Mutating an antibody Fv against a Gryllotalpicola DUF2017 protein

The target was a DUF2017 family protein from Gryllotalpicola, or possibly one domain of it. The site was a largely helical surface of mixed charged and hydrophobic residues, together with an acidic loop and the C terminus.

Target sequence: MARIKTTRDGRVSAEFDTVERDMLAQLTNELIDLLTQTDAGPDVAADPSLPRDPALERLLPDAYRDDAESAAEFRRFTEDDLVALKTGNALALARAAAASGAIVLEESEVLPWLRTITDLRLALATRLGIETDDDEGSDAPELASAKAAYWWLGELQERLIRAL

Starting Fv: VH: QVQLVQSGAEVKKPGASVKVSCKASGYTFTRNWMHWVRQAPGQGLEWMGYIDPEDGETKYNEKFRGKATMTSDTSASTAYMELSSLRSDDTAVYYCARAAFGRGDFDYWGQGTTVTVSS VL: DIVMTQSPSTLSASVGDRVTITCKASQDKGVLFAWYQQKPGKAPKLLISDLSILQSGVPSRFSGSGSGTEFTLTISSLQPDDFATYFCQQHRRGLWTFGQGTKLEIK

The predicted pose of the binder on its target:
């Protein structure tokens, strides 16, 4: 289990074992692929009228849902900025997953991790059918790993908030 | 569904103490921290502190250290907050509030307990 | 200690107006923000959470934004049900702080 603590000078120390590092690397790569639509065909990525992954709807909410023309225009300009922001945050956590030993973070460096964990949990919640924080999610055997990751990420986030 | 039900209103004299309860249902009580928040008449919200029901760990806003004592009974799914040496300026509504797992914001609140301290 | 300053303290507006409430933290130290609504005689209700993974139960006319020390709550088209007091909150280092509140009055 991850070791998270506050250092004497007010920074945050995090240390992950090999299993945790592998899982974080997998999850952050999957999130980045989702956000950049790497696994989607070029036609899906370019055409806002085509269905996209339900997790993207929750990660990139449409502020102009009731006006299709305004919603499409908003999505093109602000969505690219939001994708870049979320991708940058995810890369910060992915870099940590590559490190062995303890990682020491300034307070401001913890926020990208917290936001990425939130994004990961939102994507997993979509797969699991979790609509509220107290939903247990699907018991389908093929989703057992996603469910375990969902809860583990919640524990990690809680430990980071306590240390922040 | 998640619900936090607090004990009823209290009228106390200065120097007394009061213990407010907050009974939780609809979730695993030990999974979430329980916070206490004060609201004096016509005033805003003041964070008082929390208890982690899993291990009994507490943290207090320095303003309330020595005034408030937070405990829990996991077998009863109930959190408690005791105020000692009551003064008239302790007159307020006291809320329990659950911290959302993994976030720390307060997603469910009790209905509030009015404590009135008067001679 | 971080101080949260809301503005305005009182806001009068008409049904259909777009309103904005601002909350400012005294320090830029990686604070997390949330917004709560409180109607007279009722407990506060969570509206906006910085780290929320779920998006149900709050009307779409409510939105939050912000960066650094400044965070805003916007109601895009004010409804009669939105008459209430609004509080921002931050937490850092196991300490939670509320803003002083903004009373929204409907003309």

All structures were predicted, and the verdicts on binding were computed from them rather than measured. Numbering is sequential along each chain, and binder residues are marked VH or VL.

The first variant combined VH Arg31Thr and Arg103Phe. In the starting design, which served as the baseline, VH Arg31 in CDR-H1 rested against target Trp151, and VH Arg103 in CDR-H3 formed a salt bridge with target Asp133. Predicted affinity fell sharply. No reliable pose emerged, so the lost charge pair was only a suspect, and neither mutation could be blamed alone.

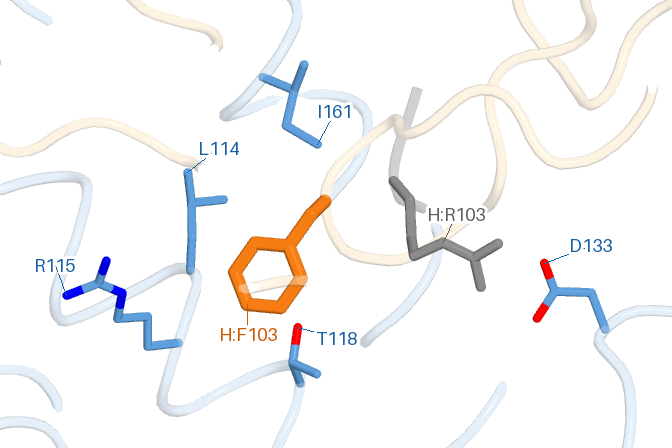
VH Arg103Phe is shown with the old side chain gray, the new one orange, and target residues, including Arg115 and Asp133, blue. These views use one predicted model apiece and draw its polar contacts as dashes; the description keeps to bonds found in a majority of the models.

Next, VH Arg31Tyr was paired with VH Gly102Lys. Besides the arginine on target Trp151, this replaced a CDR-H3 glycine that grazed target Arg121, Gly154, Gln157, Glu158 and Ile161. The variant came out far behind in the prediction and could not be placed with confidence. Lysine may have lacked room in so enclosed a spot, though its effect was not isolated.

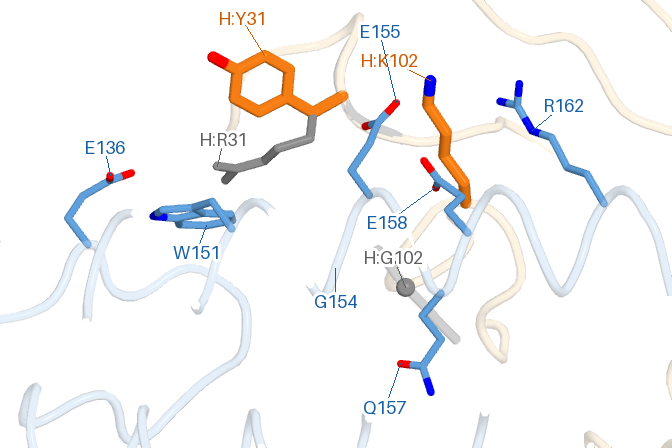
VH Gly102Lys and Arg31Tyr are laid onto the baseline pose near target Trp151, Gln157 and Glu158.

VH Arg31Leu and Phe101Arg changed two neighbors of target Trp151, of which the CDR-H3 phenylalanine also covered target Gly154 and Glu158. The pair was predicted to be very harmful, and its pose was uncertain. Putting a charge in place of an aromatic ring could have spoiled the packing, but the loss of VH Arg31, common to all three variants, was also a candidate.

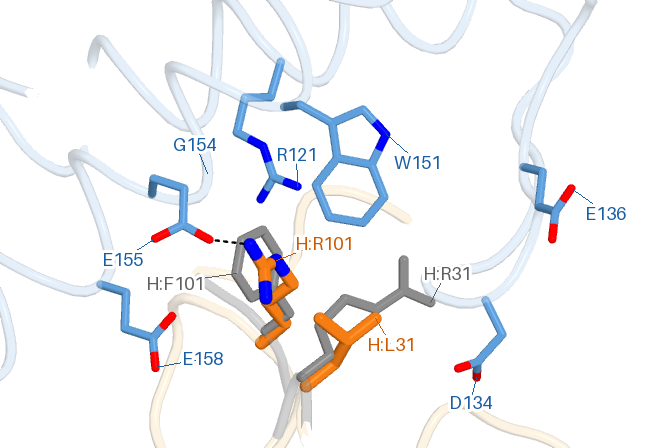
VH Phe101Arg and Arg31Leu appear with target Glu136, Trp151, Gly154 and Glu158.

VL Leu51Ser altered a CDR-L2 residue lying against target Leu114 and Arg115. This single mutation was expected to reduce affinity greatly. There was no dependable pose to inspect, but a small polar serine presumably could not cover the nonpolar surface that leucine had buried.

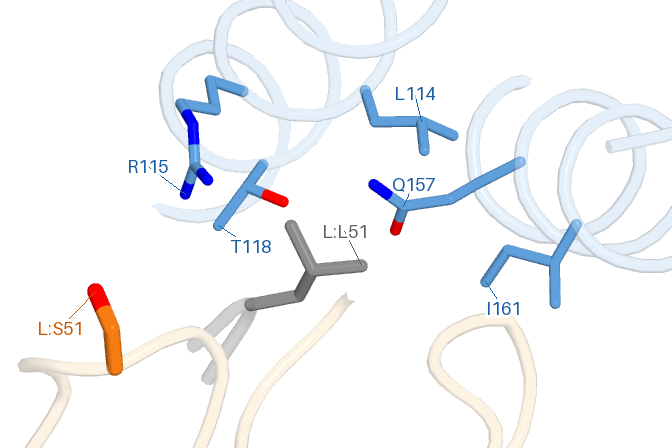
VL Leu51Ser is overlaid on the baseline pose beside target Leu114 and Arg115.

In CDR-L3, VL Gly94Glu replaced a glycine that just reached target Leu164. Predicted affinity fell, even though the glutamate formed a salt bridge with target Arg162. The contacts did not explain this result.

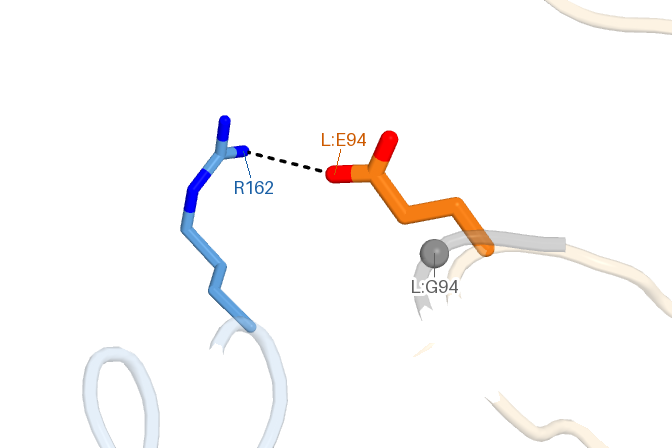
VL Gly94Glu is drawn with target Arg162.

VH Ala100Gly in CDR-H3 came together with VL Gly30Pro in CDR-L1. The alanine had brushed target Asp133, and the glycine target Leu111 and Leu164. The pair was predicted to be helpful and became the baseline. The proline packed against target Glu107 and Leu111, while VH Gly100 lightly touched target Glu158 and VH Gly102 gained a backbone hydrogen bond to it. Added packing, a stiffer CDR-L1 or a more pliable CDR-H3 could each have contributed.

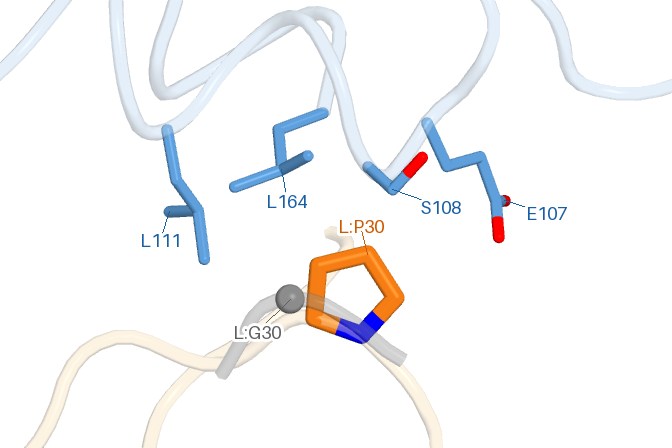
VL Gly30Pro is shown among target Glu107, Ser108, Leu111 and Leu164.

VL Pro30Leu then exchanged that proline, seated on target Glu107 and Leu111, for a larger residue. It came out behind in the prediction, so proline stayed. Leucine kept both contacts and reached target Leu164, but VL Leu32 lost its packing against target Leu111. The extra bulk may have disturbed its neighbor's fit.

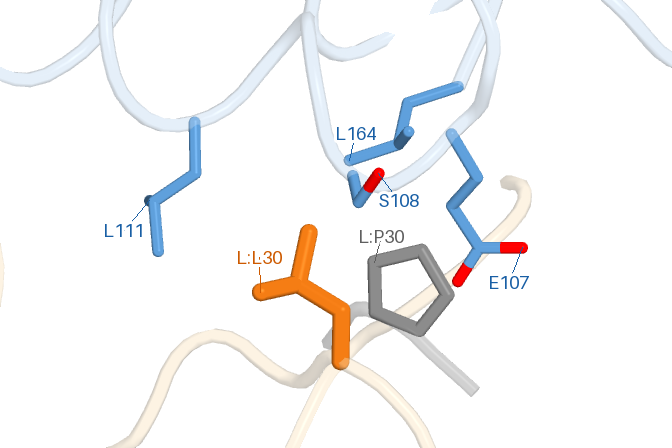
VL Pro30Leu appears beside target Glu107, Leu111 and Leu164.

VH Trp33Val shrank a CDR-H1 residue that leaned on target Arg162. Predicted affinity rose, and the mutation was carried forward. Valine scarcely reached that arginine, but elsewhere VL Lys29 gained a salt bridge with target Glu107. Removing the large ring perhaps let the whole Fv settle differently.

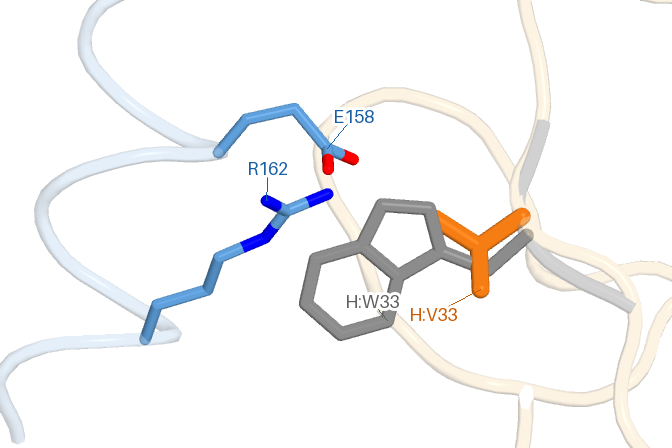
VH Trp33Val is drawn with target Glu158 and Arg162.

VH Arg103Gly removed the side chain paired with target Asp133. It was predicted to be very harmful and was dropped. Glycine only skimmed target Gln157 and Ile161, and the bridge from VL Lys29 to target Glu107 also vanished. VH Phe101 gained backbone hydrogen bonds to target Arg121 and Asp133, and VL Pro30 met target Ser108, but these apparently could not replace the charge pairs. That reading also fit the earlier variant carrying VH Arg103Phe.

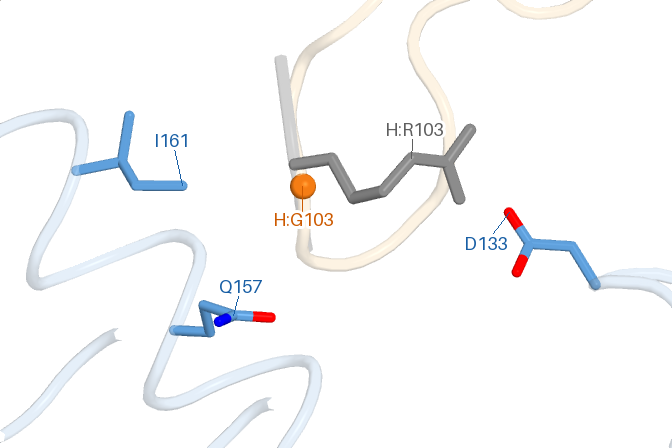
VH Arg103Gly is shown near target Asp133, Gln157 and Ile161.

VL His91Ile changed a CDR-L3 residue in glancing contact with target Ile161. The mutation was expected to enhance affinity and joined the baseline. Isoleucine lightly touched target Ile161 and Leu164, and VL Arg93 gained a hydrogen bond to the backbone of target Ala163. Meanwhile, VL Leu51 lost its packing against target Leu114 and Ile161, as did VL Ile53 against target Thr118. A nonpolar residue may have seated CDR-L3 well enough on the hydrophobic C-terminal stretch to outweigh those losses.

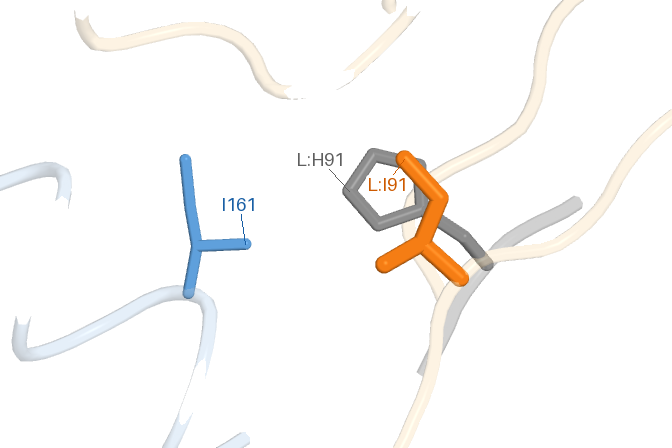
VL His91Ile appears with target Ile161.

VH Gly104Ala and Asp107Ser both fell in CDR-H3, where the glycine grazed target Ile161 and the aspartate sat near the like charge of target Asp133. Predicted affinity fell, leaving the baseline in place. Alanine pressed against target Ile161, and serine made no steady contact. VH Asn32 gained a hydrogen bond to target Glu158 and VL Arg93 packed against target Gly10, but VH Phe101 lost its packing on target Glu155. The added methyl group may have shifted the loop, although the two mutations could not be separated.

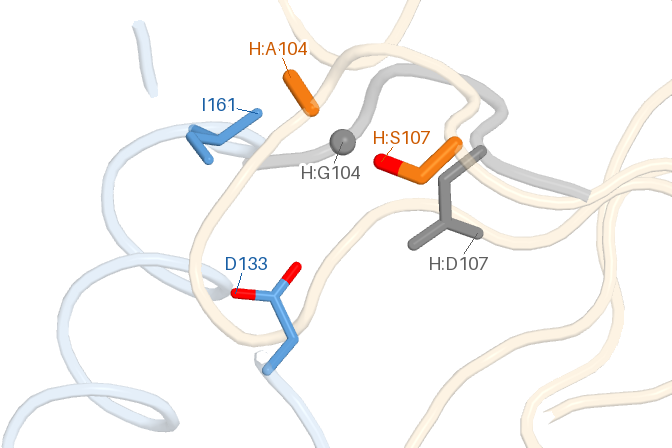
VH Gly104Ala and Asp107Ser are drawn with target Asp133 and Ile161.

VL Ile91Ser and Arg92Tyr replaced the isoleucine near target Ile161 and Leu164 and an arginine bridged to target Glu107. Together they were predicted to be harmless, but brought no gain and were not kept. Serine had no stable contact, whereas tyrosine hydrogen-bonded to target Glu107 and packed against it and Leu164. This may have offset the loss of VL Leu32 packing on target Leu164 and of VL Arg93 hydrogen bonds to the target backbone at Ala163 and Leu164.

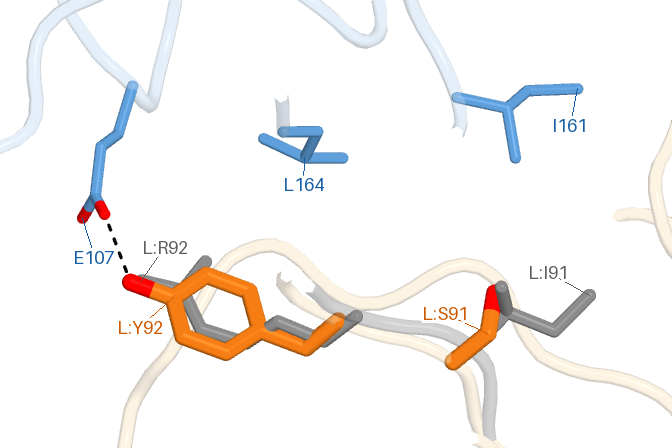
VL Arg92Tyr and Ile91Ser are shown with target Glu107, Ile161 and Leu164.

VL Gly94Glu was tried again on the current baseline, where the glycine brushed target Arg162. Predicted affinity held about level, and glycine stayed. This time the glutamate lay against the arginine without a salt bridge. The differing outcomes suggested that this mutation's effect depended on the rest of the design.

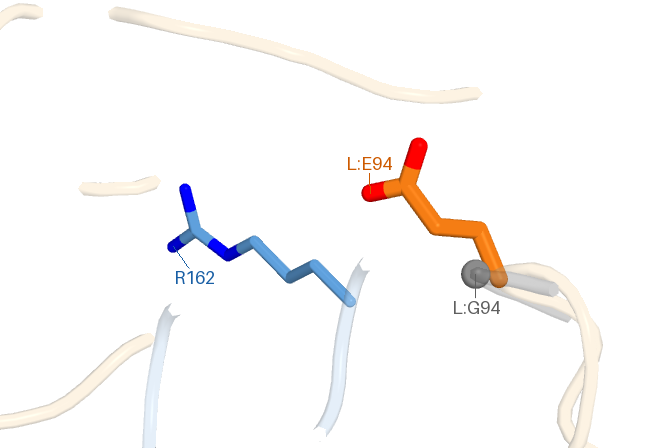
VL Gly94Glu appears next to target Arg162.

VH Gly104Glu put an acid in place of the glycine bordering target Ile161. The variant came out far behind in the prediction. Glutamate packed against target Ile161 and Glu158, bringing two negative charges together. VH Gly102 lost its hydrogen bond to target Glu158 and VL Leu32 its packing on target Leu164, though VL Pro30 reached target Ser108. Crowding would fit both substitutions at VH position 104, with repulsion probably adding to the cost here.

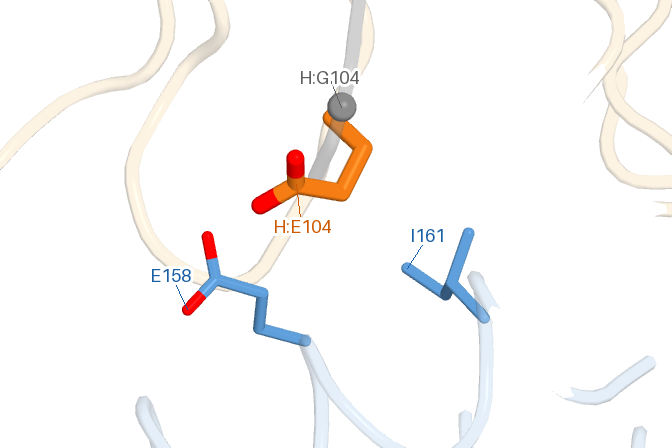
VH Gly104Glu is drawn with target Glu158 and Ile161.

The best design carried VH Trp33Val and Ala100Gly with VL Gly30Pro and His91Ile. It came out far ahead of the start in the prediction, with a confidently modelled interface.

Final Fv: VH: QVQLVQSGAEVKKPGASVKVSCKASGYTFTRNVMHWVRQAPGQGLEWMGYIDPEDGETKYNEKFRGKATMTSDTSASTAYMELSSLRSDDTAVYYCARAGFGRGDFDYWGQGTTVTVSS VL: DIVMTQSPSTLSASVGDRVTITCKASQDKPVLFAWYQQKPGKAPKLLISDLSILQSGVPSRFSGSGSGTEFTLTISSLQPDDFATYFCQQIRRGLWTFGQGTKLEIK

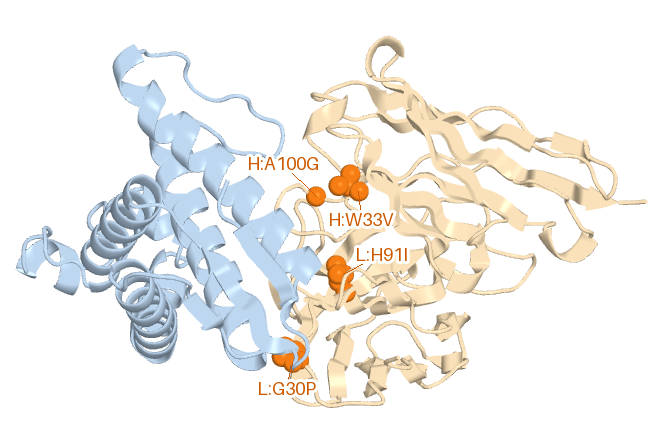
The final complex is shown with the target pale blue, the binder pale orange and the mutated side chains as orange spheres.

Overall, the predictions favored a binder that matched this target's charges. VH Arg31, Arg98 and Arg103 met target Glu136, Asp134 and Asp133, respectively, with the clearest evidence for VH Arg103. VL Lys29, Arg92 and Arg93 surrounded target Glu107, although tyrosine was tolerated at VL 92 in a double mutant. Acids answered the target's arginines, with VH Asp52 and Glu57 at target Arg162 and VL Asp50 at target Arg115.

Between the charges, the predictions favored nonpolar cover: VH Phe101 over target Trp151, VL Pro30 and Leu32 around target Leu111, and VL Ile91 near target Ile161. They also favored compact residues, with valine over tryptophan at VH 33 and glycines at VH 100, 102 and 104, though the first two glycines were tested only in pairs of mutations. The clearest changes to avoid were removing VH Arg103, putting serine at VL 51, enlarging VL Pro30 to leucine, and placing an acid at VH 104 beside target Glu158.